The target is a DUF1659 domain-containing protein from Eubacteriales, and the binder is a nanobody of 122 residues.

The target sequence, which may be one domain of the protein: MAVVSTPNASSIKVKFDHGTDLNGDRVIKTKTYSSIKSGATNDNVMSVVIALSDLQQHTLCGTNRLDNSSLSE

The starting nanobody: QVQLVESGGGVVQPGRSLRLSCAASGFTDQPLWMGWYRQAPGKQRELVASIIPIFNDINYADSVKGRFTISRDNSKNTMYLQMNSLKPEDTAVYYCATYTNSYRTGRHYRHWGQGTQVTVSS

Predicted complex (target, then binder):
């Protein structure tokens, strides 16, 4: 029997640099988007992330995509 | 060329509802970001609600959470703002805005509508 792979919702983590705290440690704040539209390409995602960066003052310092799939018989 | 036309503003009593519409035309791809802003006389323009279509993300200003609902109809390229339980402090000119076309030119363009007046008075 063939194994079936069923994609689950994808998520994107967008990281912004908020400078350093009183201890000198870098403060990175992460915004997570957990219900990425089916068929969104990495180019589509990065276009949105760049637009989000333009709407606020903190420096974009990272973008991670997590895709998940269920496997079944 | 992207064009945005707001409608649905008016004068209403406190506690009543209005539904604003923003008809968009002239873009070739789904907008990257869409939102409603408002500006009361003598105040800075503030973001009220936003949608990121491909992220399925909707966000609201704290002052309108639970009372306002943003939505869209892809078949008509129209965004809506349902405003319930209106208060005098909601009085403002409401503007719709979109972000489009960032990758083609290396630049991001925010487009604004002309605005529609909402007045809530007792």
């Amino acid at each position: 029997m063939a194994v079936v792979s069923t994609p689950n919702a994808s998520s994107i983590k967008v990281k912004f640099d908020h400078g350093t705290d009183l201890n000198g440690d870098r403060v990175i704040k992460t915004k997570t988007y957990s219900s990425i539209k089916s068929g969104a390409t990495n180019d589509n995602v990065m276009s949105v992330v760049i637009a989000l960066s333009d709407l606020q003052q903190h420096t974009l310092c990272g973008t991670n995509r997590l895709d998940n799939s269920s496997l079944s018989e | 060329q992207v064009q945005l036309v707001e409608s649905g503003g008016g004068v209403v009593q406190p506690g009543r509802s209005l539904r604003l519409s923003c008809a968009a035309s002239g873009f070739t791809d789904q907008p990257l970001w869409m939102g409603w802003y408002r500006q009361a006389p003598g105040k800075q323009r503030e973001l009220v609600a936003s949608i990121i279509p491909i992220f399925n993300d909707i966000n609201y200003a704290d002052s309108v959470k639970g009372r306002f609902t943003i939505s869209r109809d892809n078949s008509k390229n129209t965004m809506y703002l349902q405003m319930n339980s209106l208060k005098p402090e909601d009085t403002a000119v409401y503007y719709c805005a979109t972000y489009t076309n960032s990758y083609r030119t290396g630049r991001h363009y925010r487009h604004w509508g002309q605005g529609t007046q909402v007045t809530v008075s007792s």

The site combines a largely hydrophobic helical stretch of the target, from N44 to L55, with strand residues such as I12 and Y33 and a loop that includes S35, I36 and K37. Numbering is sequential along each chain and follows no antibody scheme.

Each mutant is made from, and compared with, the best design so far, called the template. All structures and outcomes here are computed predictions, not measurements.

## Position 54

What happens when I becomes N at position 54, in CDR2? Predicted affinity decreases sharply. The binder's I54 rests against target N44 and V48, while its backbone hydrogen bonds to that of target K37. The mutant cannot be placed reliably on the target. Asparagine keeps the same backbone, so the likely problem is its polar side chain.

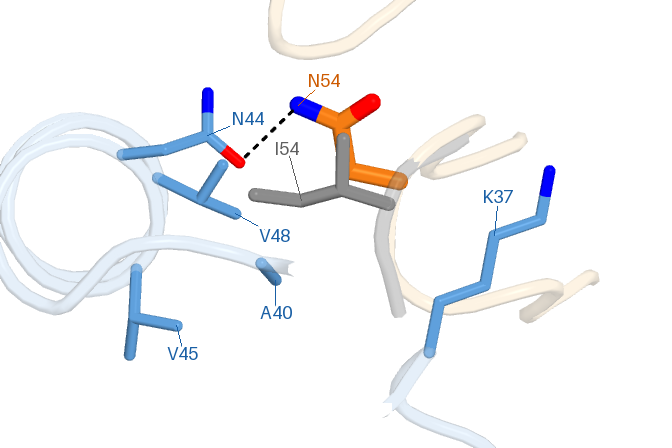
I to N at position 54 near target K37, N44 and V48, with the old side chain gray, the new one orange and target residues blue. Here and below, any dashes link polar atoms that lie close in one sampled model; the text counts only contacts that most of the models share.

## Positions 52 and 55

How does CDR2 respond to I to V at position 52 plus F to H at position 55? The mutant badly underperforms in silico. In the template, I52 contacts target Y33 and L52, and F55 sits among target I12, Y33, I36, V45, V48 and L52. No dependable complex emerges afterward. Both changes reduce hydrophobic surface, and either could be responsible.

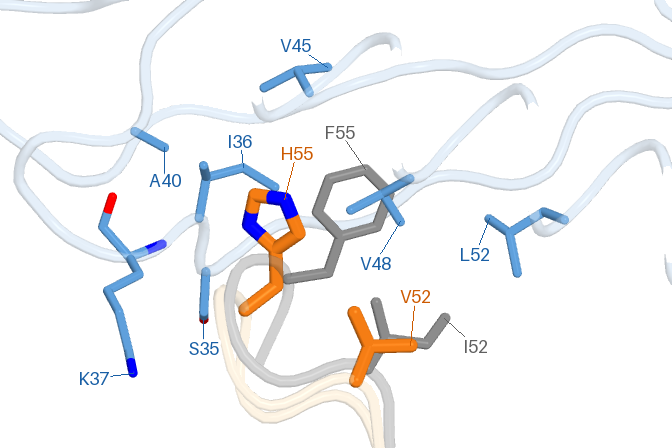
I to V at position 52 and F to H at position 55, overlaid on the template's pose near target I36, V48 and L52.

## Tryptophan at 55

What about a larger ring, with F to W at position 55? This is predicted to be strongly deleterious, and the binding mode becomes uncertain. Tryptophan is still aromatic, but it may be too bulky for the pocket that phenylalanine occupies between the target's helix and strands.

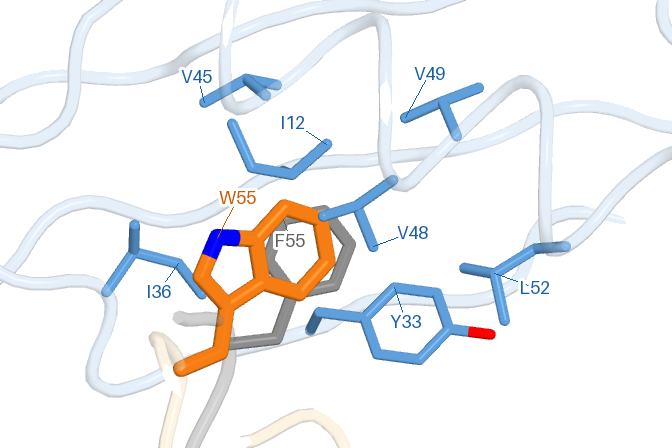
F to W at position 55, among target I12, Y33, V45 and V48.

## Positions 57 and 103

What comes of D to K at position 57 with Y to M at position 103? The pair is predicted to bind far worse. D57 in CDR2 lies against target Y33, whereas Y103 in CDR3 only grazes target S47. One change reverses a charge and the other removes a ring, but without a trustworthy model or separate mutants, the cause stays open.

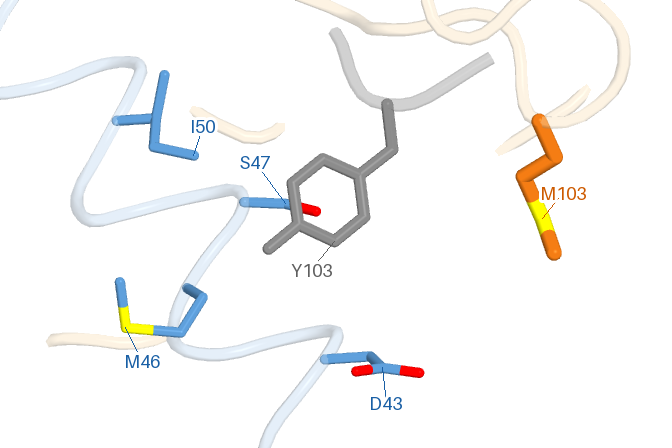
Y to M at position 103, overlaid on the template's pose near target M46, S47 and I50.

## Threonine at 55

How does F to T at position 55 fare? It is predicted to diminish binding greatly, leaving no clear placement for the nanobody. Small and partly polar, threonine probably cannot span the space between target I12, I36 and V48 as the phenyl ring does.

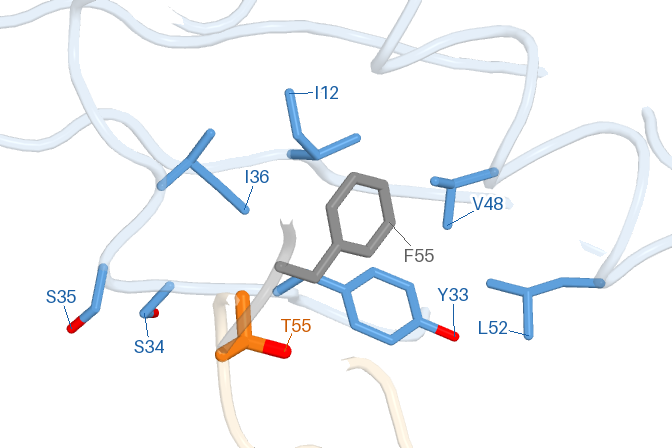
T in place of F at position 55, beside target I12, Y33, I36 and V48.

## Positions 55 and 99

What if F to L at position 55 accompanies Y to F at position 99? Predicted affinity falls steeply. The first change removes the ring from the target's pocket. The second takes the hydroxyl from a CDR3 residue that contacts target A51, D54 and L55. The resulting complex is too uncertain to show what either new side chain does.

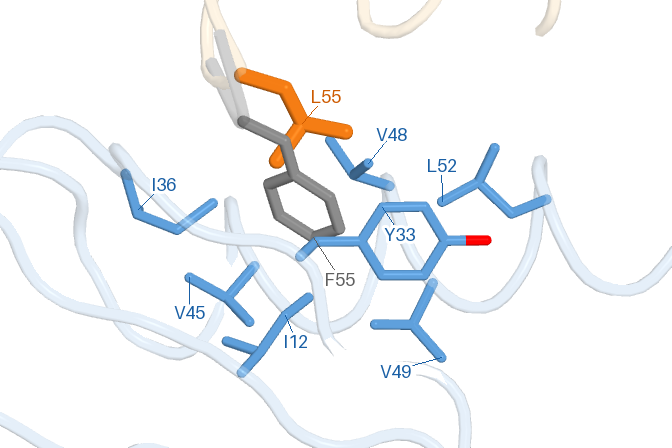
F to L at position 55, surrounded by target I12, Y33, V48 and L52.

## Position 101

What does N to K at position 101 do? It is predicted to boost binding. N101 in CDR3 has no consistent partner, but K101 hydrogen bonds to target S47, plausibly because lysine reaches farther. The binder's H108 also gains a hydrogen bond to the backbone of that serine. This mutant becomes the template.

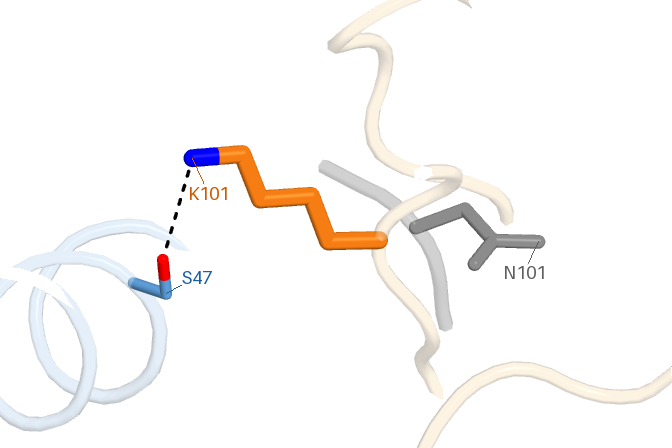
N to K at position 101, next to target S47.

## Positions 108 and 110

How does CDR3 take H to D at position 108 and R to Q at position 110? The mutant underperforms in silico by a wide margin. The binder's H108 contacts target I50 and A51 and bonds to the S47 backbone. Aspartate gives this up and puts a negative charge near target D54.

Meanwhile, Q110 loses the hydrogen bond from R110 to the target's D54 backbone, and binder I52 loses contact with target Y33. Charge repulsion is a reasonable suspect, though neither change is tested alone.

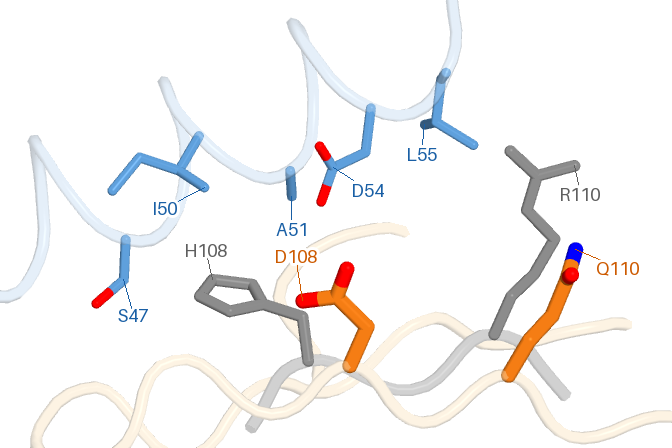
H to D at position 108 and R to Q at position 110, with target S47, I50 and D54.

## Position 52

What is the effect of I to Y at position 52? The nanobody is predicted to bind much worse. Isoleucine fits against target Y33 and L52, while the tyrosine mutant has no convincing docked arrangement. A long aromatic side chain may crowd this part of the interface.

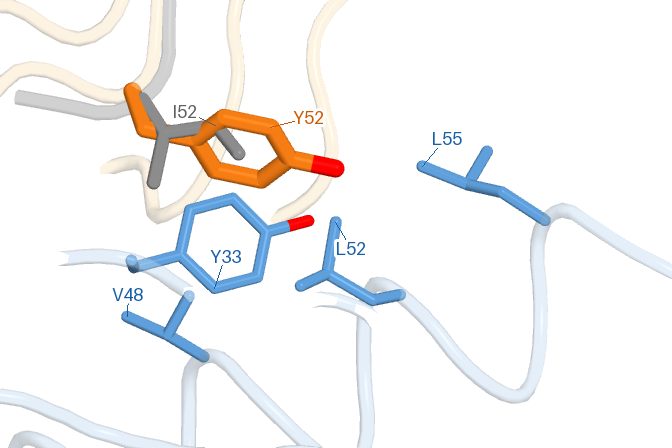
I to Y at position 52, overlaid on the template's pose near target Y33, V48 and L52.

## Methionine at 55

How about a flexible side chain, with F to M at position 55? Predicted affinity drops heavily, and no reliable complex is found. Methionine is hydrophobic, so the pocket lined by target I12, Y33 and V48 seems to need more than greasiness, perhaps the flat, rigid shape of phenylalanine.

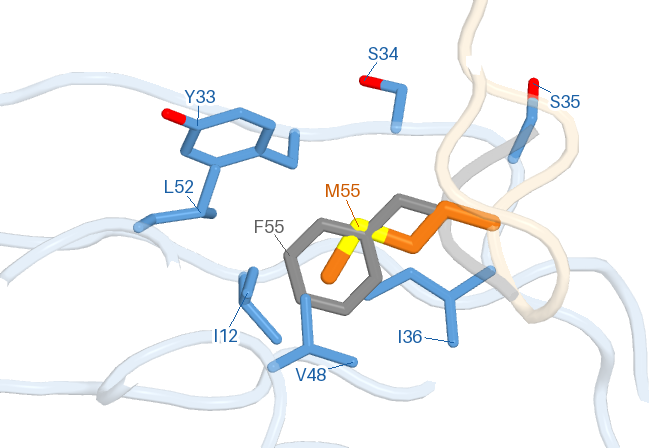
M replacing F at position 55, near target I12, Y33, I36 and V48.

## Position 30

What follows from Q to L at position 30, in CDR1? The change is predicted to be beneficial. Glutamine makes no lasting contact, and leucine just brushes target N44. Elsewhere, binder H108 trades its hydrogen bond to the target's S47 backbone for packing against that residue. These small shifts do not clearly explain the gain. L30 joins K101 in the template.

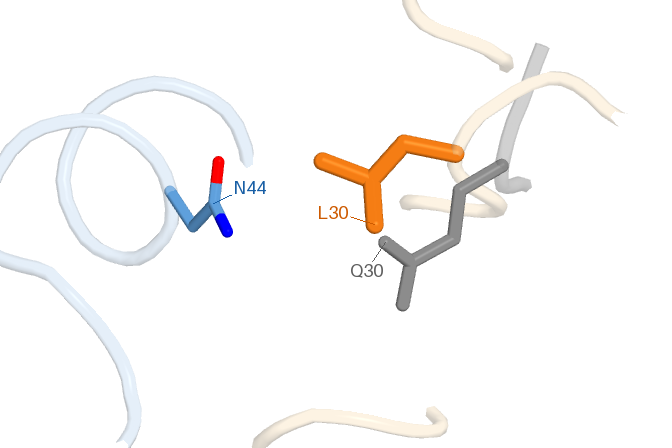
Q to L at position 30, beside target N44.

## Leucine at 99

Where does Y to L at position 99 lead? It is predicted to diminish binding severely. Tyrosine spans target A51, D54 and L55, but leucine reaches only A51. Binder L32 also loses target A51, and binder I52 loses target Y33. CDR2 picks up contacts with target V45, V48 and V49, which apparently do not compensate.

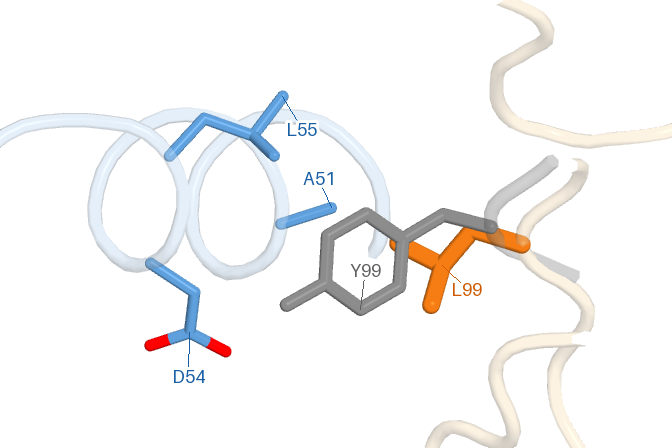
Y to L at position 99, facing target A51, D54 and L55.

## Leucine at 55

What does F to L at position 55 do on its own? The mutant is predicted to bind far worse. In this template F55 touches target I12, Y33, I36, V45 and V48, and with leucine the nanobody's placement is unresolved. This change could therefore account for the result of its earlier pairing, leaving the effect of phenylalanine at position 99 unknown.

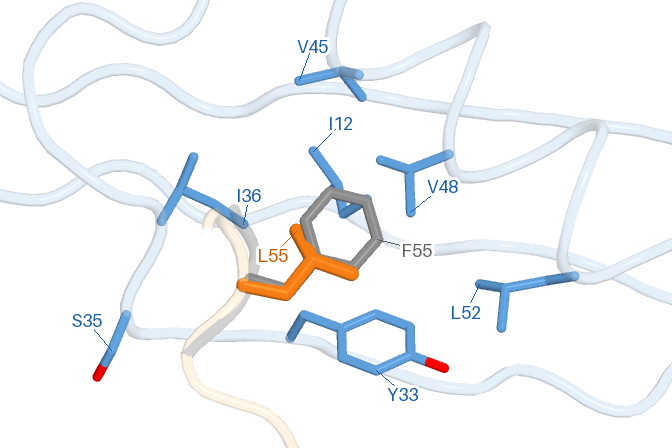
L in place of F at position 55, among target I12, Y33, I36 and V45.

## Threonine at 55 in a new background

How does F to T at position 55 behave with L30 and K101 present? It again underperforms greatly in silico, with no well-defined binding mode. The gains in CDR1 and CDR3 seem unable to offset losing the ring that sits between target Y33 and V48.

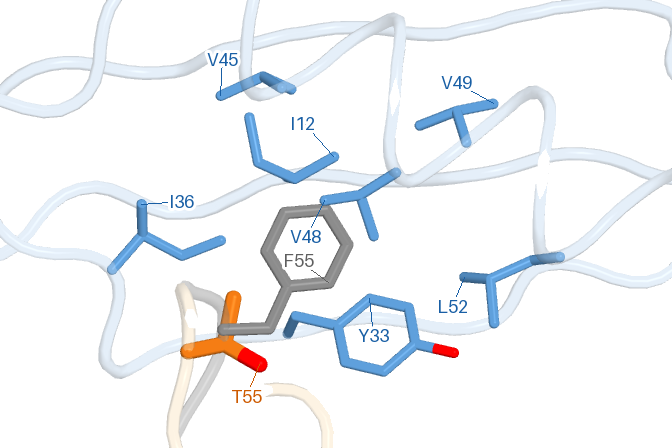
F to T at position 55, overlaid on the template's pose near target I12, Y33 and V48.

## Histidine at 99

And Y to H at position 99? This is predicted to be roughly neutral. Histidine keeps contact with target A51, loses L55 and hydrogen bonds to D54. Binder W33 now leans on target A51 and D54 and bonds to the A51 backbone, while binder I52 loses target L52. The gains and losses may cancel, and the template keeps its tyrosine.

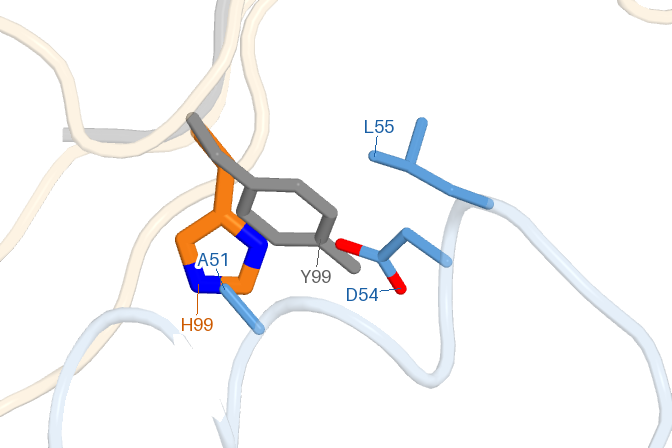
Y to H at position 99, alongside target A51, D54 and L55.

## Positions 32 and 33

What happens in CDR1 with L to F at position 32 and W to I at position 33? Together they are predicted to be highly deleterious. L32 contacts target S47, V48 and A51, and phenylalanine loses A51. W33 reaches target L55, whereas isoleucine meets A51 and L52 instead.

CDR2 contacts shift too: I52 exchanges target Y33 for V48, and I54 gains target A40. Redistributing bulk may disturb the fit along the helix, but neither change can be singled out.

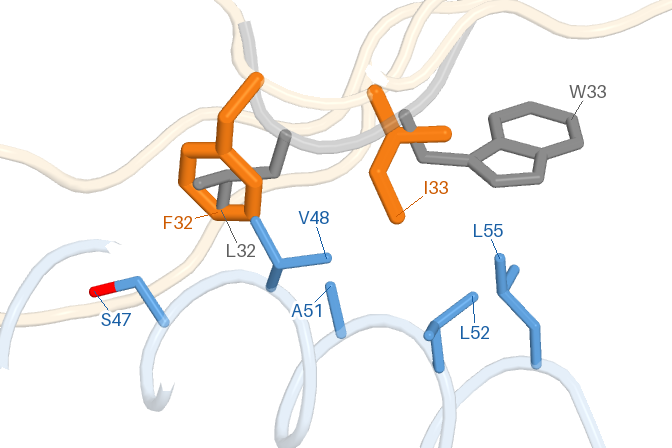
L to F at position 32 and W to I at position 33, against target S47, V48, A51, L52 and L55.

## Positions 31 and 99

What results from P to V at position 31 with Y to I at position 99? This mutant outperforms the template in silico. Neither residue at position 31, in CDR1, touches the target consistently. I99 keeps target A51 and L55 but lets go of D54.

Isoleucine may suit that hydrophobic patch, retaining the L55 contact that leucine misses, and removing proline may relax CDR1. The credit cannot be divided, and both changes enter the template.

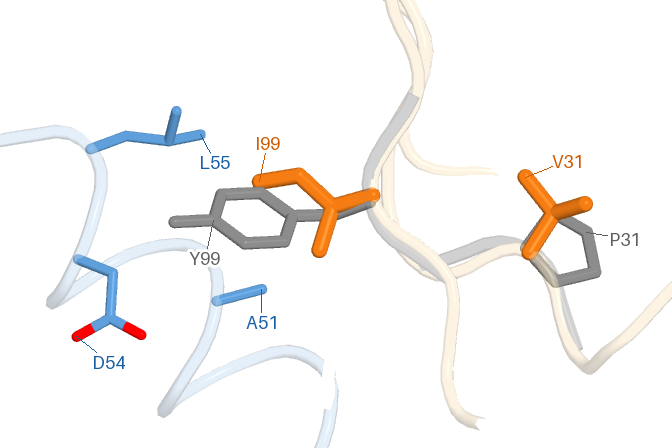
P to V at position 31 and Y to I at position 99, with target A51, D54 and L55.

## Isoleucine at 108

How does H to I at position 108 compare? Predicted affinity is about the same. Both side chains lie against target S47 and I50, suggesting that the histidine ring is not essential here. Binder K101 gains a hydrogen bond to target N44, while binder F55 loses touch with target I12. The template retains H108.

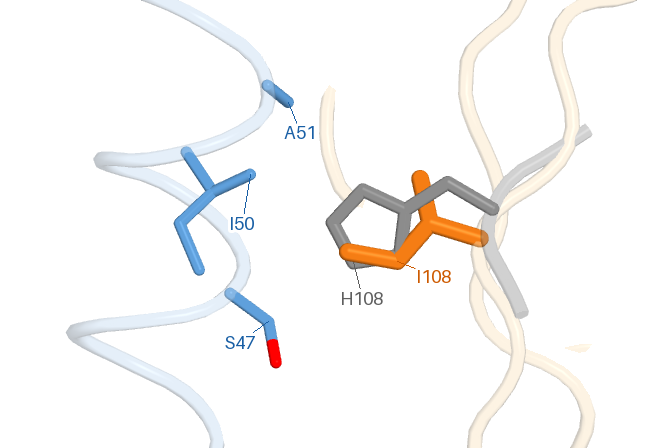
H to I at position 108, near target S47, I50 and A51.

## The best design

The top-ranked sequence of the series: QVQLVESGGGVVQPGRSLRLSCAASGFTDLVLWMGWYRQAPGKQRELVASIIPIFNDINYADSVKGRFTISRDNSKNTMYLQMNSLKPEDTAVYYCATITKSYRTGRHYRHWGQGTQVTVSS

It carries Q to L at position 30, P to V at position 31, Y to I at position 99 and N to K at position 101. It is predicted to bind far better than the start, with moderate confidence in the modelled interface.

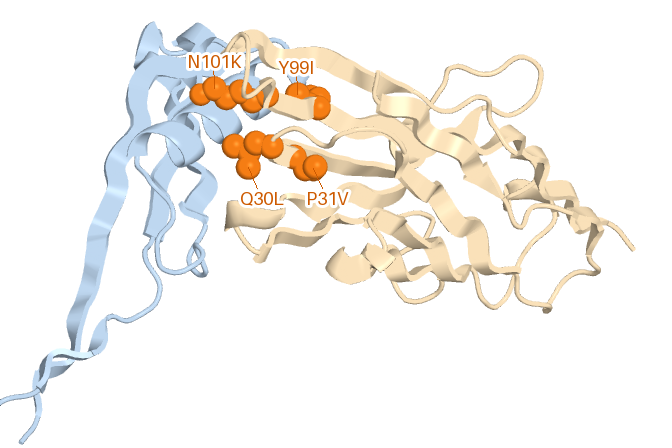
The whole final complex, with the target pale blue, the binder pale orange and side chains that differ from the start as orange spheres.

## What this target wants

The predictions favor a hydrophobic anchor in CDR2, centered on phenylalanine at position 55 between the target's helix, strands and loop. Tryptophan, leucine, methionine and threonine all fare far worse there. Beside it, isoleucine is favored over bulky tyrosine at 52 and over polar asparagine at 54. Binder I54 and N56 also hydrogen bond to the target's loop backbone, at K37 and S35 respectively.

Along the target's helix, the models favor keeping binder L32 and W33, with leucine at 30 near target N44 and lysine at 101 reaching target S47. Position 99 is sensitive to shape: isoleucine, paired with valine at 31, ranks best, tyrosine and histidine are comparable, and leucine does poorly. Position 108 accepts histidine or isoleucine against target S47 and I50.

The predictions argue most clearly against altering the size or polarity of the CDR2 anchor. More tentatively, since the evidence comes from paired changes, they also disfavor moving bulk from binder position 33 to 32 and making CDR3 more negative near target D54.